Side-chain replacements in a nanobody against a bacterial XRE family transcriptional regulator

Target sequence: MPTSKRPASDARKVFGIRLREARWERDLTLEDVAEKADMNWSYIAQVERGERNVSIDNLAALADAVDMALPDLLQPLPAGTDDQKTQAVSKKKKQTNG

Starting nanobody sequence: EVQLQESGGGLVQAGGSLRLSCAASGRAFSDYIMGWFRQAPGKEREFVAEISTSGRLTYYADSVKGRFTISRDNAKNTVYLQMNSLKPEDTAVYYCAAIDKYDPDDLYWGQGTQVTVSS

Predicted starting complex, target first:
Amino acid sequence: MPTSKRPASDARKVFGIRLREARWERDLTLEDVAEKADMNWSYIAQVERGERNVSIDNLAALADAVDMALPDLLQPLPAGTDDQKTQAVSKKKKQTNG
Amino acid sequence: EVQLQESGGGLVQAGGSLRLSCAASGRAFSDYIMGWFRQAPGKEREFVAEISTSGRLTYYADSVKGRFTISRDNAKNTVYLQMNSLKPEDTAVYYCAAIDKYDPDDLYWGQGTQVTVSS
Repeated sequence: MPTSKRPASDARKVFGIRLREARWERDLTLEDVAEKADMNWSYIAQVERGERNVSIDNLAALADAVDMALPDLLQPLPAGTDDQKTQAVSKKKKQTNG
Repeated sequence: EVQLQESGGGLVQAGGSLRLSCAASGRAFSDYIMGWFRQAPGKEREFVAEISTSGRLTYYADSVKGRFTISRDNAKNTVYLQMNSLKPEDTAVYYCAAIDKYDPDDLYWGQGTQVTVSS
């Protein structure tokens, strides 16, 4: 396998946003995904923020944890989606206090 | 806002034990996943341990598994890290963290407490 010298790709951001969307659409907490994927919460949080270089096996585990096919979580984002996620997070947080 | 303050750090000989505490103030502590991270000089901050909102589930970095125990007392708004069988490689500043169970951007850090393990 070639060693990478590349800067972090936009794929981290795309996957992170798509993962968060899928998780929120299913009313899953970070705890729910962590249990299913056998990963710690801060790691998943970092992935959703686009901060981790995630192995393909971990991408597959996360996709399975949110009941999505991996290619669907890598679909290109529509223009301007980043800012909309902050508002949706606040609404889901209120609805799922339990 | 959530404010976090660590305590219990210090100098200890290899093989010894320390117990770190992190007192939280502000918003409802029971809504936050709590964790401990550490940063040695010249290294990136690394995950040590995390505990679920209820305290029922825990996760540990492989390097501390079996030696460190995270716990929480939601009545006292406090999370703990019991560190046994300490090694010089455990020397670092230890940070308490609180993360909302839904919103990964709702993340708070303490100021850190120094742990130094001498050989």

The site is largely helical. It includes the target's stretch from Arg20 to Arg49, with loops around Asp27 and Asn40, and a later segment containing Lys93 and Lys94. The nanobody meets it mainly through its binding loops CDR2 and CDR3. Numbering is sequential along each chain, not an antibody scheme.

Nothing here is measured in a laboratory: structures and binding effects alike are computed. Each round makes replacements in the binder and compares the result with the reference, the best design so far.

Round 1. What happens with E50D, S52G and T53F in CDR2, together with P104S in CDR3?

Prediction: Affinity is lower. The shorter Asp50 keeps a hydrogen bond to the target's Trp41 backbone but loses Glu50's bonds to Ser42. Gly52 scarcely reaches Trp41, and Phe53 lacks the hydroxyl that bonded to target Glu31. Ser104 gains hydrogen bonds to target Arg20 and Glu48, apparently too little compensation. The starting design remains the reference.

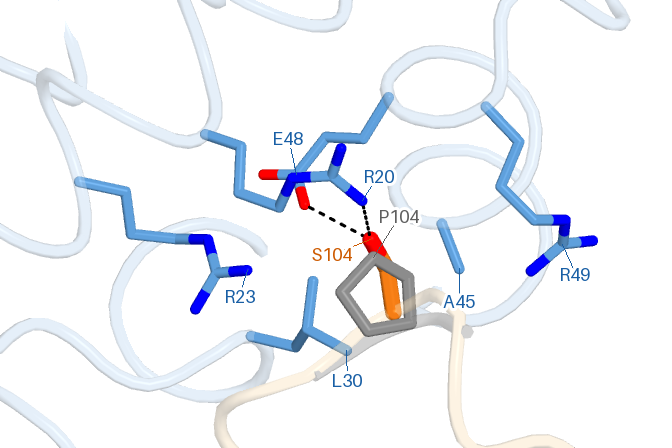
P104S near target Arg20, Glu48 and Arg49, with the old side chain gray, the new one orange and target residues blue. In every panel, a dashed line is a polar contact in that particular model; the text follows the consensus of the predictions, so the two can differ.

Round 2. How does CDR3 respond to Y102E and D105N?

Prediction: The effect is strongly negative, and no reliable complex emerges. In the reference, Tyr102 rests against target Leu28 and Thr29, while Asp105 forms a salt bridge with target Arg20. Neutral asparagine cannot keep that charge pairing, and glutamate brings an acid near target Asp27. Either could be responsible.

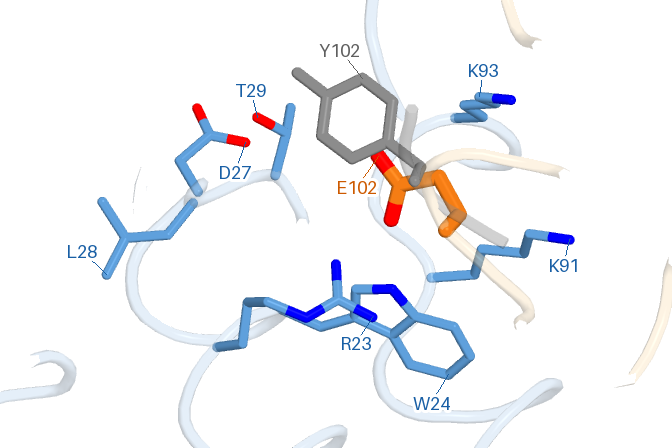
Y102E with target Arg23, Trp24, Asp27 and Thr29.

Round 3. What does P104W do alone?

Prediction: Affinity is much lower, with no dependable binding position. The reference's Pro104 nestles against target Arg20 and Ala45, and its backbone hydrogen-bonds to Arg49. Tryptophan is probably too bulky here, and it also removes proline's restraint on the loop.

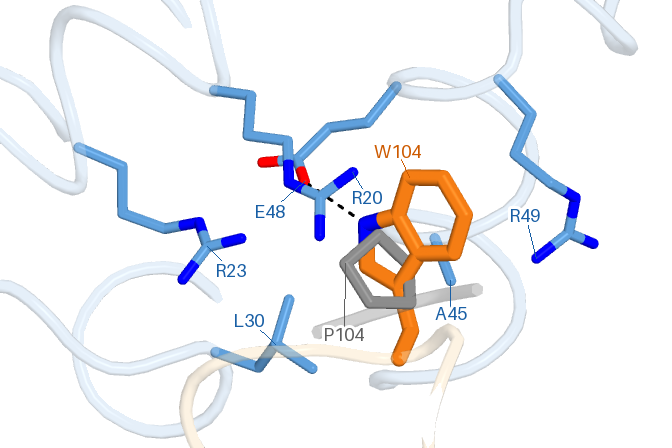
P104W with target Arg20, Ala45 and Arg49.

Round 4. What follows from L57R and Y59F in CDR2?

Prediction: The effect is positive. Leu57 offers only packing against target Trp41; Arg57 keeps this and adds salt bridges to target Glu31 and Glu35. Phe59 gives up tyrosine's hydrogen bond to the target's Ala34 backbone but lies along Asp38 through Trp41. Charge complementarity is a plausible cause, although the replacements are not tested apart. Both enter the reference.

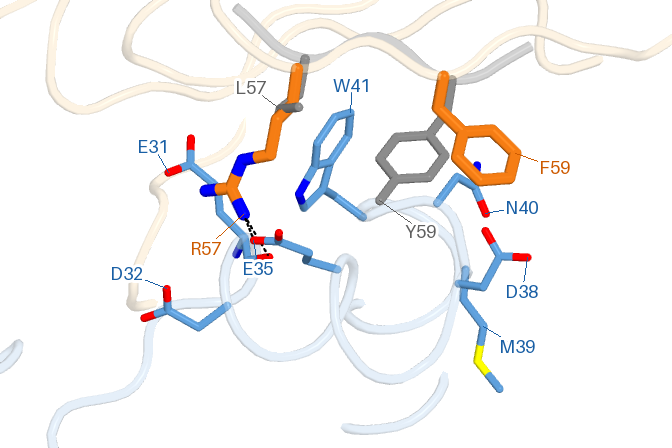
L57R and Y59F with target Glu31, Glu35, Asn40 and Trp41.

Round 5. Does moving a side-chain branch, with I99L in CDR3, matter?

Prediction: Affinity is higher. Ile99 packs against target Leu30, whereas Leu99 also reaches Trp41 and Ala45, suggesting a better fit to this hydrophobic patch. Elsewhere, binder Asp103 gains a salt bridge with target Lys94. Leu99 is carried forward.

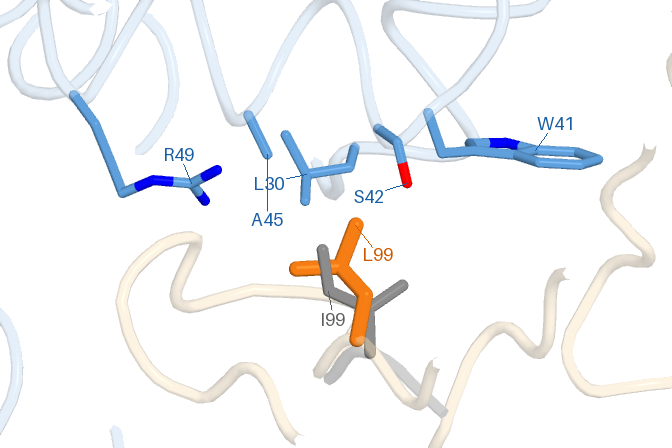
I99L with target Leu30, Trp41 and Ala45.

Round 6. What about I33F, S52M, D103W and P104Q, spread over all three CDRs?

Prediction: The effect is strongly negative, leaving the complex's arrangement uncertain. Binder Ile33 and Ser52 both adjoin target Trp41, where larger side chains may crowd. Tryptophan cannot reproduce Asp103's salt bridge to target Lys94, and Pro104 is gone. The blame cannot be divided.

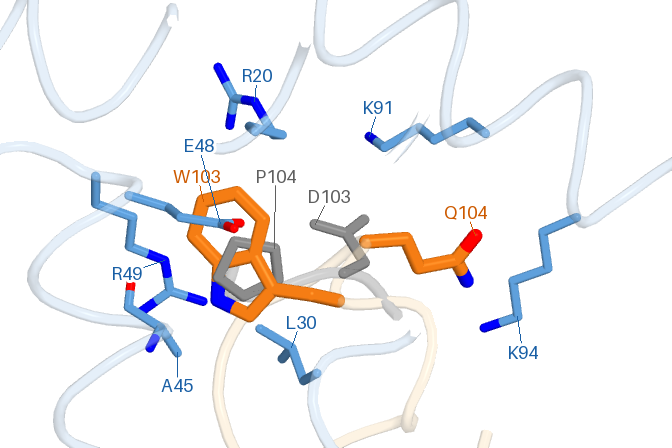
D103W and P104Q with target Arg20, Arg49 and Lys94.

Round 7. What does Y102R do by itself?

Prediction: Affinity is essentially unchanged. Arg102 trades tyrosine's packing on target Thr29 and Lys93 for a salt bridge with Asp27, and its backbone still bonds to target Arg23 and Trp24. Gain and loss seem to cancel, so the reference keeps Tyr102.

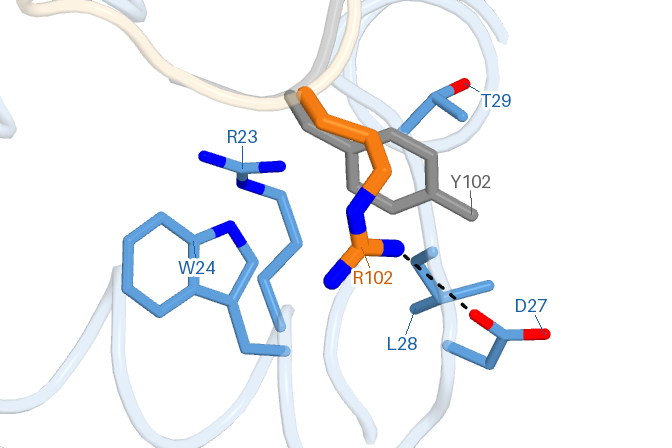
Y102R with target Arg23, Trp24 and Asp27, the old binder laid onto the new pose.

Round 8. How do T53N, L99V, P104V and D105H fare together?

Prediction: Affinity falls sharply, and the binder cannot be placed with confidence. The replacements remove Thr53's hydroxyl from target Glu31, shorten the side chain facing target Leu30, and discard both Pro104 and the acid paired with target Arg20. Any of these could contribute.

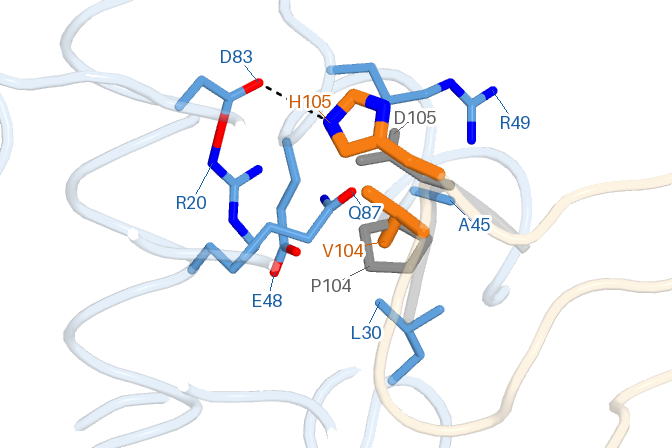
P104V and D105H with target Arg20, Ala45 and Arg49.

Round 9. What if Y102R comes with I51V, S54D and T58F in CDR2?

Prediction: The effect is positive. Arg102 again pairs with target Asp27, now also lying against Trp24 and Lys94. Binder positions 51 and 58 only graze target Trp41 before and after, position 54 makes no lasting contact, and binder Phe37 loses touch with target Ser42. Since Y102R alone is neutral, the contacts do not clearly explain the gain. All four replacements join the reference.

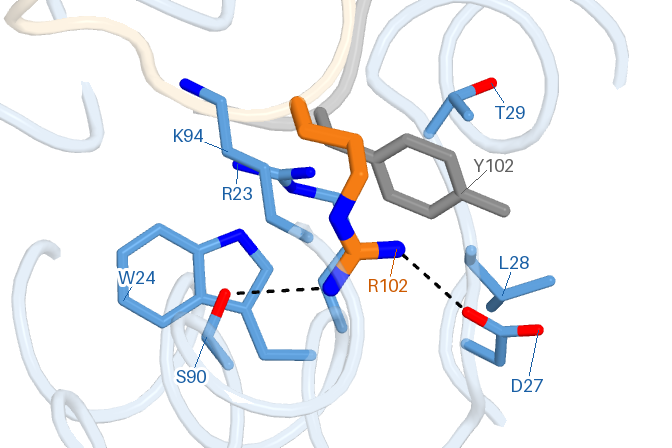
Y102R with target Trp24, Asp27 and Lys94.

Round 10. Where do I33L, F59V, K101Y and R102Y lead?

Prediction: Affinity is much lower. Leu33 and Tyr101 preserve their predecessors' contacts, but the small Val59 no longer covers target Asp38 and Met39. Tyr102 exchanges the salt bridge to target Asp27 for other contacts, and binder Thr53 and Asp105 lose packing. Given the tie in round 7, the missing ring at 59 is a likelier suspect than Tyr102, though unproven.

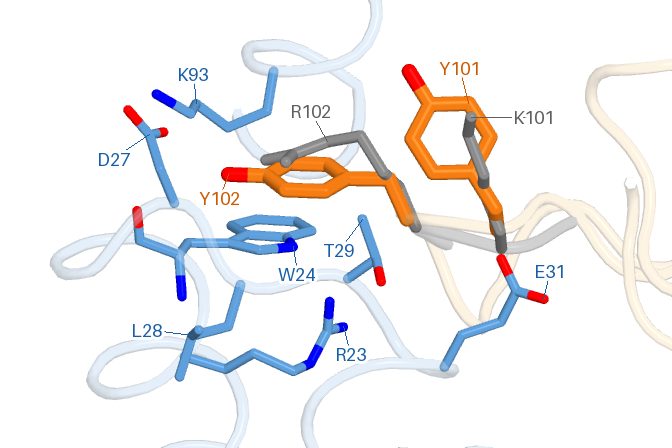
K101Y and R102Y with target Trp24, Asp27 and Thr29.

Round 11. What is the effect of F59L with R102E?

Prediction: It is strongly negative. Leu59, like valine, misses target Asp38 and Met39. Glu102 keeps only its backbone bonds, and its charge may repel target Asp27. Binder Glu50 also loses its bond to the target's Ser42 backbone. Gains elsewhere, including a salt bridge from binder Arg57 to target Glu31, do not make up the difference.

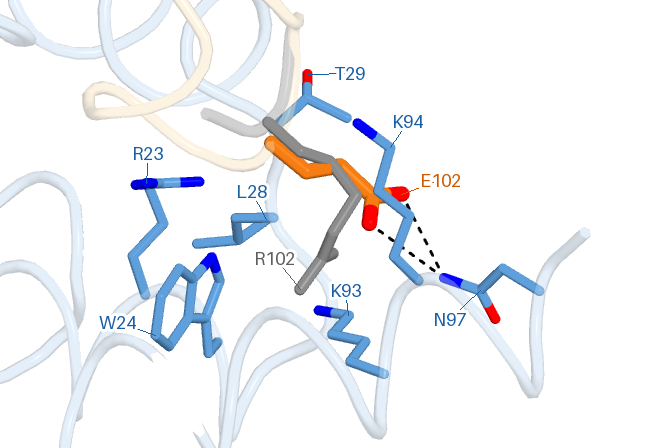
R102E with target Arg23, Trp24 and Lys94.

Round 12. How does the design take I33T, S52L, R57L and F58L?

Prediction: Affinity drops steeply, and no trustworthy complex forms. All four positions border target Trp41. Threonine makes position 33 more polar, leucine enlarges 52, and position 57 loses its positive charge beside target Glu35. Their combined change may spoil the fit around the tryptophan ring.

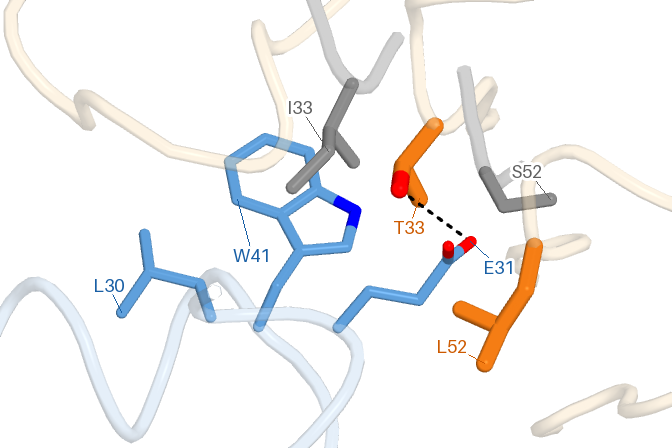
I33T and S52L with target Leu30, Glu31 and Trp41.

Round 13. What does the aromatic replacement L99F bring?

Prediction: The effect is negative. Phe99 keeps leucine's partners and adds target Ser42, but binder Arg57 loses its packing on target Glu35, and Pro104 shifts contact from target Glu48 to Leu30. The larger ring seems to displace other parts of the interface, so Leu99 stays.

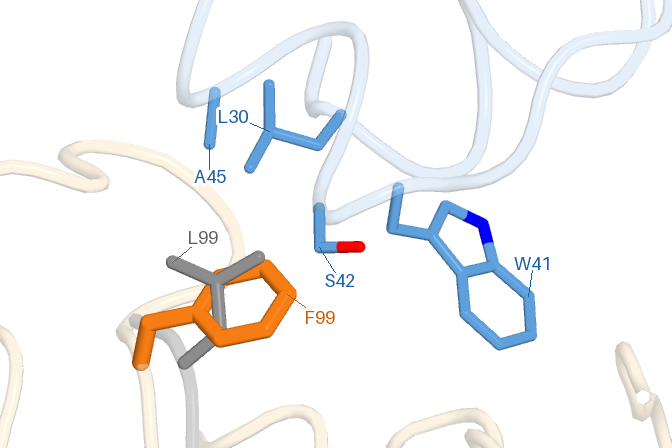
L99F with target Leu30, Trp41, Ser42 and Ala45.

Round 14. What comes of R57N, D100E, P104V and D105H?

Prediction: Affinity is far lower, without a credible binding arrangement. Asn57 is shorter than arginine and uncharged, while Glu100 lengthens the acid paired with target Lys94. The replacements at 104 and 105 recur from round 8, which casts suspicion on that pair without isolating it.

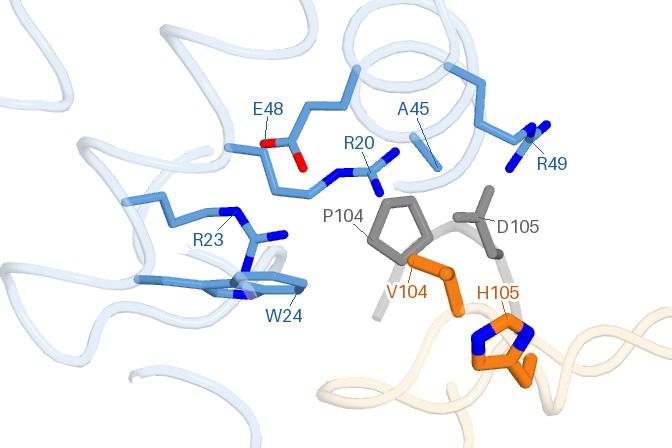
P104V and D105H with target Arg20 and Arg49, the variant laid onto the reference's pose.

Round 15. And E50M with K101L?

Prediction: The effect is strongly negative, and the binder's placement is unresolved. Methionine cannot reproduce Glu50's hydrogen bonds to target Trp41 and Ser42. Lys101 packs on target Thr29 and bonds backbone to backbone with Leu30, which leucine could in principle also do. Losing Glu50 is therefore the likelier cause.

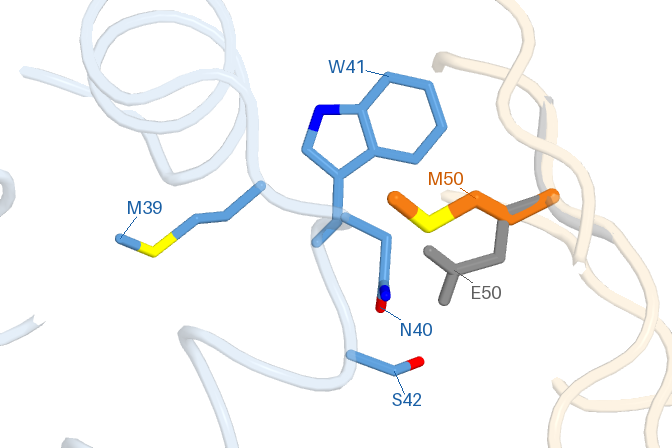
E50M with target Trp41 and Ser42, the variant laid onto the reference's pose.

Round 16. What results from R57F, F59S, D100Y and D103Q?

Prediction: Affinity is much lower, and no convincing complex appears. The binder loses its positive charge near target Glu35, its ring along target Asp38 through Trp41, and Asp100's salt bridge to target Lys94. Gln103 removes another acid, beside target Trp24. These losses probably add up.

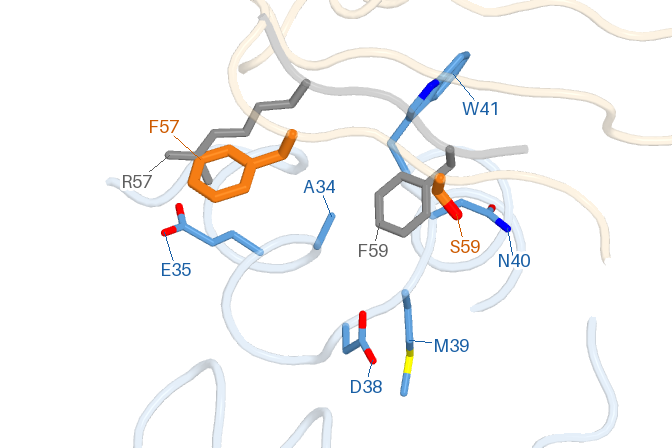
R57F and F59S with target Glu35, Met39 and Trp41.

The best design overall is the reference from round 9, carrying I51V, S54D, L57R, T58F, Y59F, I99L and Y102R. Its interface is confidently modelled, and its predicted affinity is much higher than the starting design's.

Final sequence: EVQLQESGGGLVQAGGSLRLSCAASGRAFSDYIMGWFRQAPGKEREFVAEVSTDGRRFFYADSVKGRFTISRDNAKNTVYLQMNSLKPEDTAVYYCAALDKRDPDDLYWGQGTQVTVSS

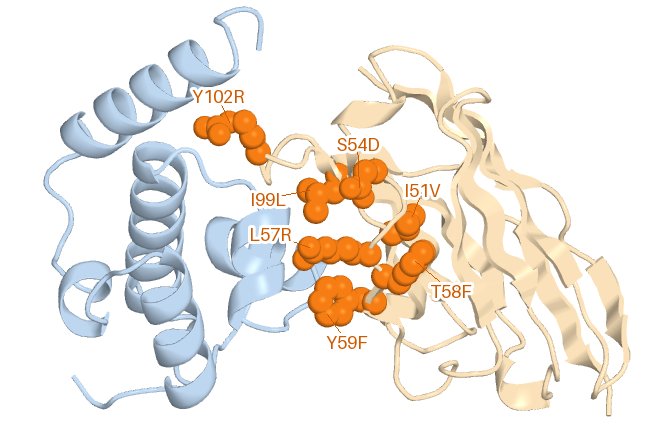
The whole final complex, target pale blue and binder pale orange, with side chains that differ from the start as orange spheres.

What, then, does this target want from a binder? The predictions favor close packing around its Trp41 and Leu30. Leucine at binder position 99 does better than isoleucine or phenylalanine. Ile33, Ser52, Arg57 and an aromatic ring at 59 complete the surroundings of Trp41, although Arg57's salt bridges do not persist in the final model.

They also favor keeping the binder's polar anchors: Glu50 for target Trp41 and Ser42, Thr53 for Glu31, Asp105 for Arg20, and acids at 100 and 106 for Lys94. Binder positions 101, 102 and 104 supply backbone hydrogen bonds, with proline preferred at 104 and either arginine or tyrosine accommodated at 102.

The predictions argue against bulk at 104, an acid at 102, smaller side chains at 59, and shortening Glu50 or removing its charge. Apart from the results at 99, tryptophan at 104 and the tie at 102, these preferences rest on grouped replacements and remain inferences.